Designing a nanobody against a flavodoxin domain-containing protein

The starting design is a nanobody (VHH) modelled against a flavodoxin domain-containing protein from Eubacteriales, possibly a single domain of it. All structures and outcomes here are computed predictions, not measurements.

Target sequence: METMIAYSSTHGSAAECAGWLQQMLNGAEIVDLKKRTVDPSPFDCVILGSSVYGGQIQQEVRSYCKRYLGILLQKPLGIYLTCLSREEAEIRRYLESGFPAELAGHLTSFCAPGGAIYFTKMNFLERNISKLLLNRFLKSQGEQTDGKTDYVSLSKEKMKEFAERMTEWEKVPR

Starting nanobody: DVQLQASGGGSVQAGGSLRLSCVASQNINRFVNMGWYRQVPGSQRERVALISKGSTKYAGSVEGRFTISRDNAKNSIYLQMNNLKPEDSAVYYCRADFLTDYWGQGTQVTVSS

Structure prediction before any mutation:
């Protein structure tokens, strides 16, 4: 069983989750879509990952789905999105606006393991924008960020559950 | 909050048929998939069938005998179970998935030889 994990992220949250998945799946092939494109045809299972930035999934993931739509529809497909939002309606909107409806209706599993803001990897403008966004998110909890310390709320346990769901149906081809 | 109500279980002789129903308290289009699982006491829940808007999947042990379907207008999924065998006896649970798992209470299926 060969699994491909193709992802794109601006600051690394989707990459971190891809690394976790590779370990959990005992050697999936990881593809950073910002660096290269790989034809999914040789793989038995595909997982697509994207960070959400500015309310939108990464363009490289959008382009990949468009390019390989027909092949992806013939394979078990999982999607994960890294984002700060915990609201179902908002996360559903990211999925539905970001992916062709045919793929969103084809999923074996879907995961939103949380998000991260890697302030230490950002330029000045990115840090200020991200500080405002994170403070807005934290306001309901009575908390603030200083805009300097990385904020990581990614759930390895949710990614483990996602990996298990992706393999649940793969033991023996029909 | 999402509630799933499973029904349609019962007792039947081997070779018989049953139809399970699962009604969701909300629009089922909100979920990426729904499905049926079954459990015999002392064992893990095992997969039976999965349905999304565009595809279905079946465990090998039930393929060709069971059919999963959905009715968006009734916010329901169904499992038509034909040619039932004693090893199909279990509590059947419906499941819906988006971000978290939602489970029904289960319905008992008993198949006697």
């Amino acid at each position: 069983m060969e699994t491909m994990i193709a992802y794109s992220s601006t600051h690394g949250s989707a990459a971190e989750c891809a690394g976790w998945l590779q370990q959990m799946l005992n050697g999936a092939e990881i593809v950073d879509l910002k660096k290269r494109t790989v034809d999914p045809s040789p793989f038995d299972c595909v997982i697509l990952g994207s960070s959400v930035y500015g309310g939108q999934i990464q363009q490289e993931v959008r382009s990949y789905c468009k390019r390989y739509l027909g092949i992806l529809l013939q394979k078990p497909l999982g999607i994960y999105l890294t984002c700060l939002s915990r609201e179902e309606a908002e996360i559903r909107r990211y999925l539905e606006s970001g992916f062709p409806a045919e793929l969103a209706g084809h999923l074996t599993s879907f995961c939103a393991p949380g998000g991260a803001i890697y302030f230490t990897k950002m330029n000045f403008l990115e840090r200020n924008i991200s500080k405002l966004l994170l403070n807005r998110f934290l306001k309901s909890q009575g908390e603030q960020t200083d805009g300097k310390t990385d904020y990581v709320s990614l759930s390895k346990e949710k990614m483990k559950e996602f990996a298990e769901r992706m393999t649940e149906w793969e033991k023996v081809p029909r | 909050d999402v509630q799933l109500q499973a029904s349609g279980g019962g007792s039947v002789q081997a070779g018989g048929s049953l139809r399970l129903s699962c009604v969701a308290s909300q629009n089922i289009n909100r979920f990426v998939n729904m499905g049926w699982y079954r459990q015999v006491p002392g064992s893990q829940r095992e997969r039976v069938a999965l349905i999304s808007k565009g595809s279905t999947k079946y465990a090998g042990s039930v393929e060709g005998r069971f059919t999963i379907s959905r009715d968006n207008a009734k916010n329901s999924i169904y499992l038509q179970m034909n040619n039932l065998k004693p090893e199909d006896s279990a509590v059947y649970y419906c499941r819906a998935d988006f971000l978290t798992d939602y489970w029904g209470q289960g319905t008992q299926v008993t198949v006697s030889s």

Residues are numbered sequentially along each chain, without an antibody numbering scheme. In the binder's CDR3 loop, F98 and L99 rest against target E88, I91 and F110. In CDR1, R30 forms a salt bridge with target E88, and V32 lies against target L107 and F110. CDR2 hydrogen-bonds to the backbone of target G105, while the binder's framework residues Y37 and R47 reach target E168.

Each step mutates the current lead, the best binder so far, and is judged against it.

Step 1. What happens with S55→T in CDR2 and F98→N in CDR3?

Result: The pair is predicted to diminish binding sharply and is dropped. Binder F98 had covered target E88, I91, R92 and F110, while S55 only grazed the target. The mutant cannot be placed with confidence, so its contacts are unknown. A polar amide may suit that largely nonpolar patch poorly.

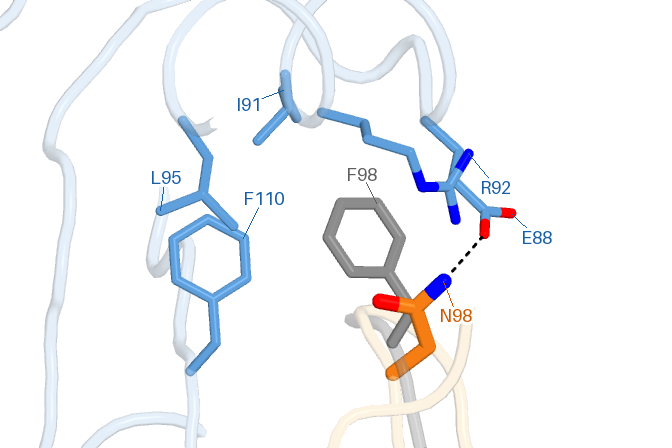
F98→N beside target E88, I91, R92 and F110, with the old side chain gray, the new one orange and target residues blue. The close-ups each come from a single predicted structure, whose polar contacts are dashed; the text counts only contacts that most of the models share.

Step 2. How does the design respond to K57→S in CDR2 and D97→L in CDR3?

Result: These mutations are predicted to boost binding, and both enter the current lead. Binder D97 had little contact, whereas leucine lies against target L107 and S109. Binder position 57 leaves target W169, and the nanobody shifts, bringing its V32 against target L95 and A104. Replacing a charge with a nonpolar side chain plausibly improves the fit at 97, though neither mutation is tested alone.

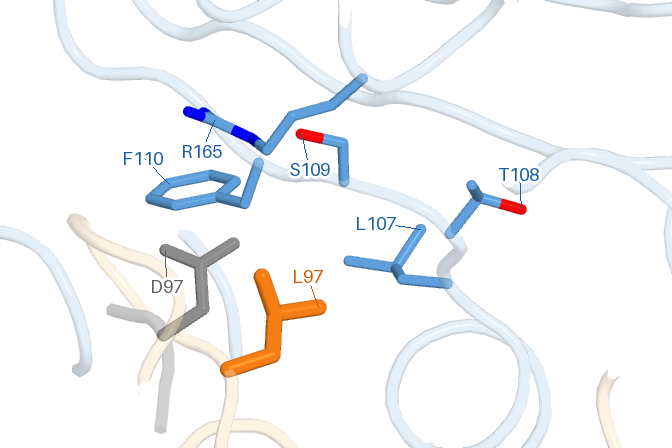
D97→L beside target L107, S109 and F110.

Step 3. What do R30→E and V32→M in CDR1 do together with R95→M in CDR3?

Result: They are predicted to diminish binding greatly, so the current lead stands. Binder E30 keeps a backbone hydrogen bond to target R92, but the reversed charge ends the salt bridge with target E88. Binder M95 loses arginine's hydrogen bond to the target T108 backbone, and M32 trades target A104 for L107 and F110. The lost polar links may matter, as may binder F98 leaving target I91 and F110.

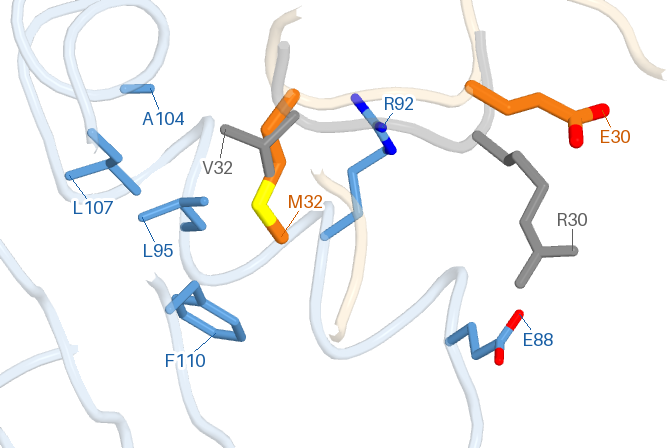
V32→M and R30→E with target E88, R92, L95 and F110.

Step 4. What follows from L97→G and D101→V, both in CDR3?

Result: This step is predicted to diminish binding and is set aside. Glycine has no side chain to replace leucine's contact with target L107 and S109. Valine still touches target R165 but cannot form aspartate's salt bridge. The nanobody also shifts, separating its K53 from target E96. Losing the leucine is one likely cost.

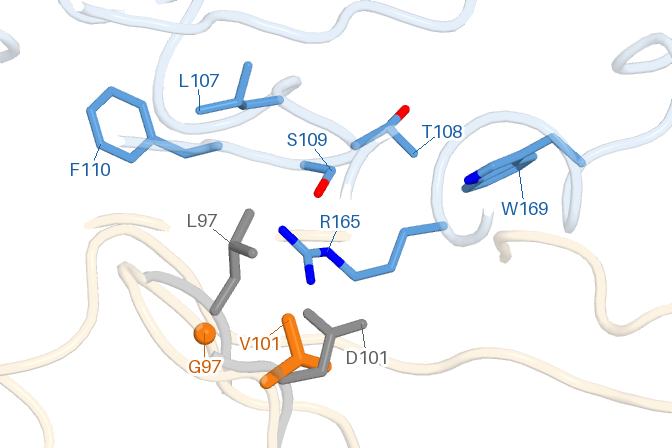
L97→G and D101→V near target L107, S109 and R165.

Step 5. What is the effect of N29→D in CDR1 and T56→I in CDR2?

Result: The combination is predicted to boost binding and becomes the current lead. Binder position 29 only brushes target R92 before and after, and position 56 makes no lasting contact in either form. Elsewhere, binder R95 no longer sits close to the like charge of target R165. That may help, but the mutated residues' own contacts do not explain the gain.

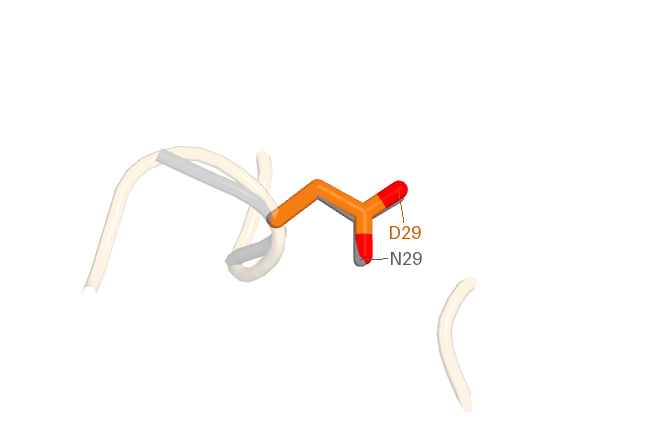
N29→D, with no target residue near enough to be drawn.

Step 6. How do S52→E in CDR2 and F98→Y in CDR3 fare?

Result: They are predicted to diminish binding severely, and neither is kept. Binder S52 had sat against target A104, and F98 against the patch around target I91. No reliable placement emerges for the mutant. Both replacements add bulk and polarity, which these sites may not accommodate.

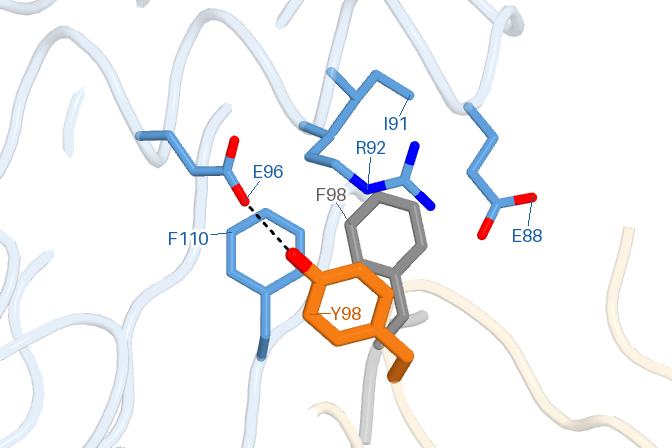
F98→Y among target E88, I91, R92 and F110.

Step 7. What about S57→L in CDR2 with D101→H in CDR3?

Result: The current lead stays, as the pair is predicted to diminish binding. Leucine touches target H106 but gives up serine's hydrogen bond to the target G105 backbone. Histidine rests on target R165 without the salt bridge and bonds to the target T108 backbone. Binder S55 also loses its bond to target A101, so looser CDR2 anchoring may contribute.

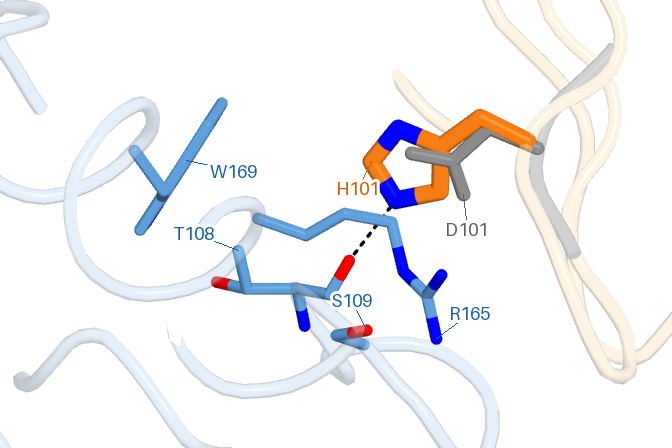
D101→H near target T108 and R165.

Step 8. What comes of F98→W and L99→I, neighbors in CDR3?

Result: Together they are predicted to diminish binding sharply and are discarded. Tryptophan keeps phenylalanine's partners and adds a hydrogen bond to target E88. Isoleucine, which branches closer to the backbone than leucine, touches target E88 instead of I91 and F110. The extra bond may not repay that lost nonpolar contact.

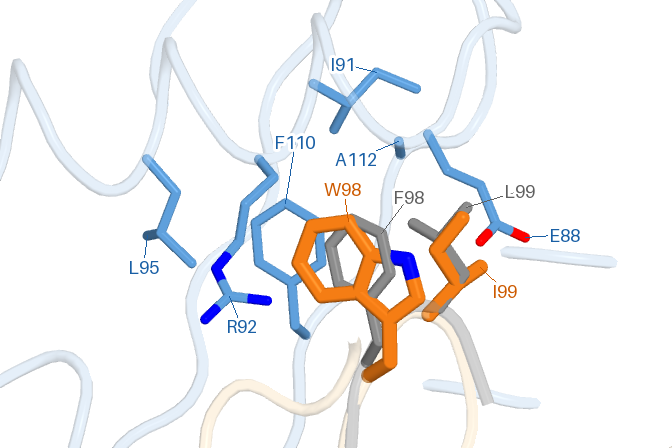
F98→W and L99→I with target E88, I91, R92 and F110.

Step 9. What changes when S55→D in CDR2 accompanies F98→Y in CDR3?

Result: This variant is predicted to diminish binding greatly and is not kept. Binder S55 had hydrogen-bonded to the backbone of target A101 and G105, whereas aspartate merely skims target E102, another acid. Tyrosine bonds to target E88 but leaves I91, R92 and F110. Either loss could account for the decline.

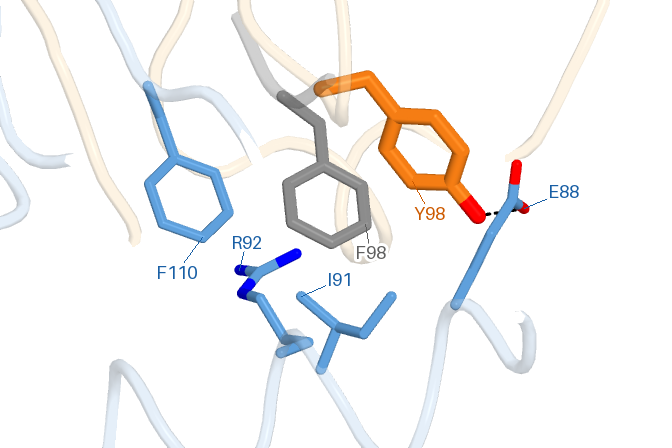
F98→Y beside target E88, I91, R92 and F110.

Step 10. How does F98→Y behave alongside L99→I in CDR3?

Result: The two are predicted to diminish binding steeply, leaving the current lead unchanged. Tyrosine hydrogen-bonds to the backbone of target E88 and A89 but loses I91, and neither mutated residue retains target F110. The hydroxyl may draw the ring away from the nonpolar surface. Binder K53 also loses its salt bridge with target E96.

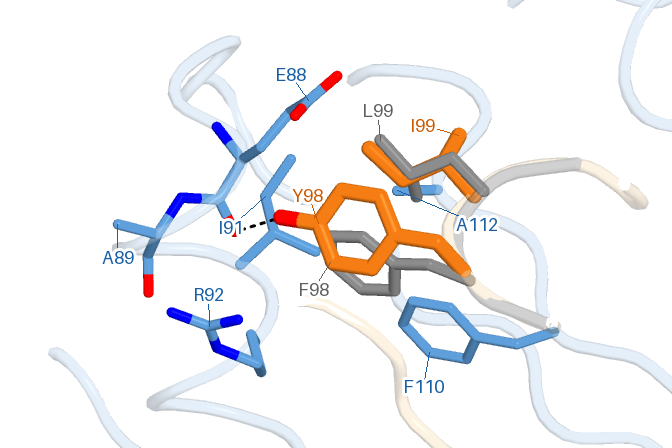
F98→Y and L99→I with target E88, A89, I91 and F110.

Step 11. What happens with L50→G in CDR2 plus F98→V and D101→S in CDR3?

Result: The trio is predicted to boost binding, and all three join the current lead. Each side chain shrinks and loses contact: glycine gives up packing against target G105 and H106, valine keeps only target E88, and serine drops the salt bridge with target R165. Meanwhile, binder V32 gains target F110, and binder S57 moves its hydrogen bond from target G105 to H106. Smaller residues may let their neighbors settle better, although no single mutation can be credited.

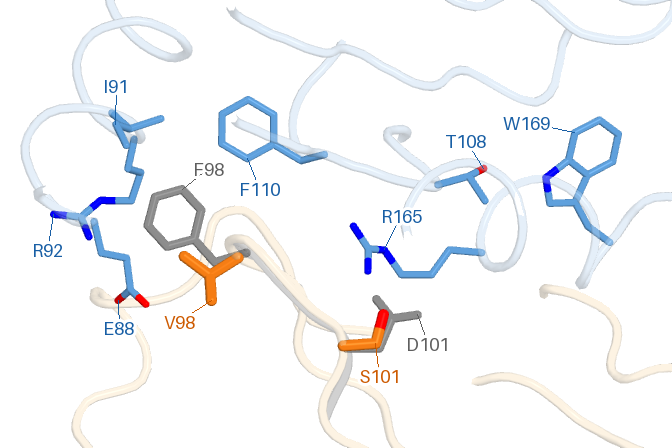
F98→V and D101→S with target E88, I91, F110 and R165.

Step 12. What do N33→S in CDR1 and K53→R and S57→K in CDR2 bring?

Result: They are predicted to diminish binding severely and are dropped. The shorter S33 loses asparagine's hydrogen bonds to the backbone of target A104 and L107, and binder K57 loses serine's bond to target H106. Binder R53 preserves the salt bridge with target E96, making the other two mutations likelier causes.

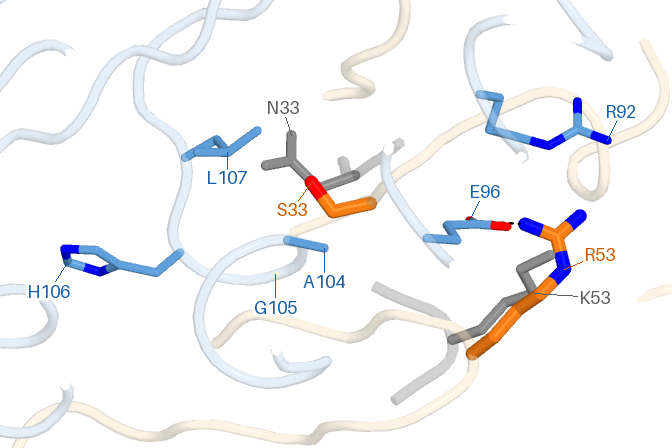
N33→S and K53→R near target E96, A104 and L107.

Step 13. How does the design take R95→L and L97→S in CDR3?

Result: This step is predicted to diminish binding sharply, so the current lead holds. Binder R95 had bonded to the target T108 backbone, and L97 had covered target L107, S109 and F110. The mutant's position is too uncertain to assign contacts, but leucine's side chain cannot donate that bond, and serine offers little nonpolar surface.

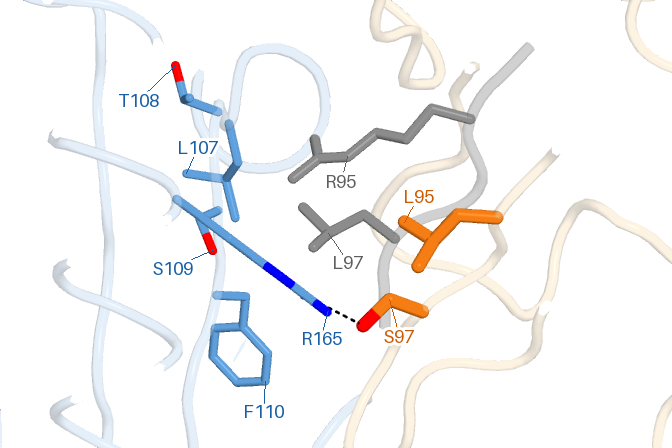
R95→L and L97→S beside target L107, T108, S109 and F110.

Step 14. What follows from N33→T in CDR1, S57→R in CDR2 and T100→D in CDR3?

Result: The set is predicted to diminish binding greatly and is discarded. Threonine bonds to the backbone of target G105 instead of A104 and L107. Arginine lies against target L73, abandoning serine's partner, target H106. Binder position 100 has little contact either way, so the changes at 33 and 57 probably matter more.

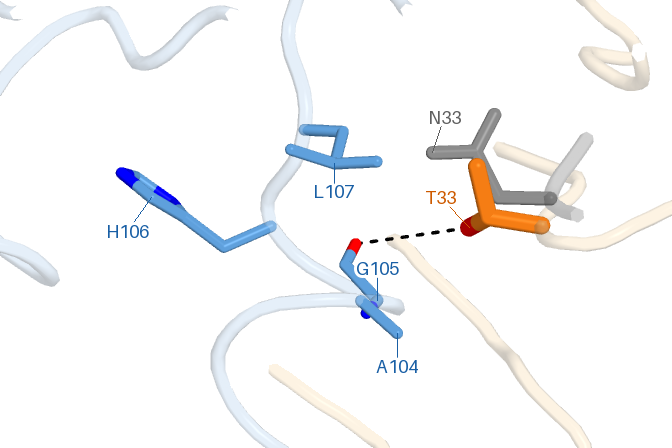
N33→T beside target A104, G105, H106 and L107.

Step 15. What is the effect of D29→H and F31→M in CDR1?

Result: The pair is predicted to diminish binding steeply, and neither mutation is retained. Both positions only graze target R92 before and after, and binder T100 even gains a hydrogen bond to target R165. The contacts leave this outcome unexplained.

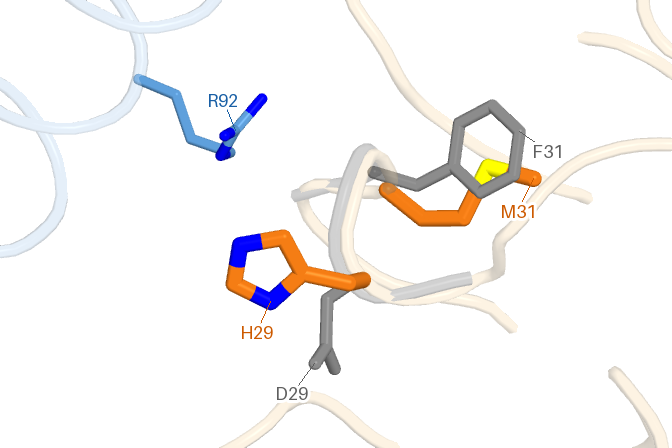
D29→H and F31→M near target R92.

Step 16. How do G50→L and S55→N in CDR2 fare?

Result: They are predicted to diminish binding, and the current lead remains. The restored leucine touches target H106. Asparagine stays against target E102 but loses serine's hydrogen bonds to the backbone of target A101, E102 and G105. Binder S57 also loses its bond to target H106, suggesting that the larger side chains disturb the loop's close fit.

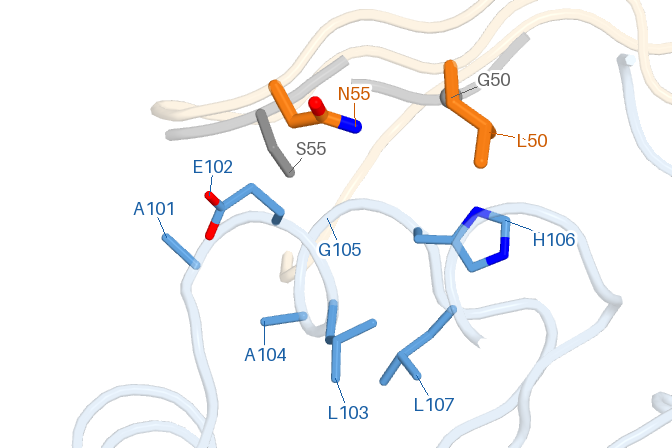
G50→L and S55→N with target A101, E102, G105 and H106.

The best design overall comes from step 11. It carries N29→D, L50→G, T56→I, K57→S, D97→L, F98→V and D101→S, which together are predicted to boost binding greatly over the start, with a confidently modelled interface.

Final nanobody: DVQLQASGGGSVQAGGSLRLSCVASQNIDRFVNMGWYRQVPGSQRERVAGISKGSISYAGSVEGRFTISRDNAKNSIYLQMNNLKPEDSAVYYCRALVLTSYWGQGTQVTVSS

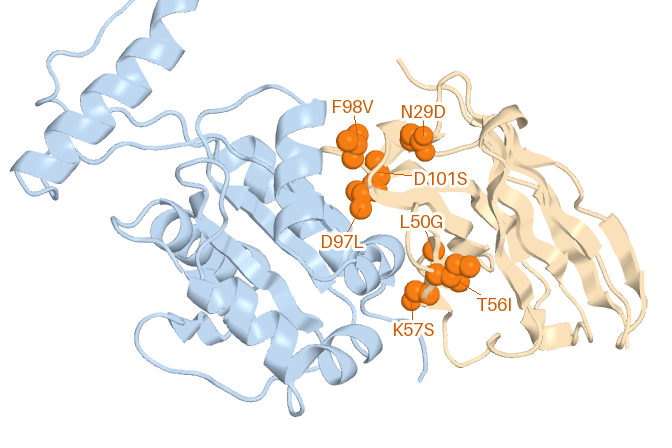
The final complex, with the target pale blue, the binder pale orange and side chains that differ from the start as orange spheres.

What does this target want from a binder? The predictions favor nonpolar cover around target I91, L107 and F110, supplied by binder V32, L97 and L99. They also favor hydrogen bonds along target A101 to T108, mostly to its backbone, from asparagine at binder position 33, small serines at 52, 55 and 57, and arginine at 95. Binder R30 and K53 add positive partners for target E88 and E96, respectively.

Glycine at binder position 50, valine at 98 and serine at 101 are favored as a group, so neither an aromatic ring at 98 nor a salt bridge to target R165 appears essential. Binder D29 and I56 are favored as a pair despite scant contact.

The predictions argue against larger residues at binder positions 55 and 57, polar or bulkier replacements for phenylalanine at 98, and giving up R30, N33, R95, L97 or L99. Because every step combines mutations, these preferences for individual positions remain inferences.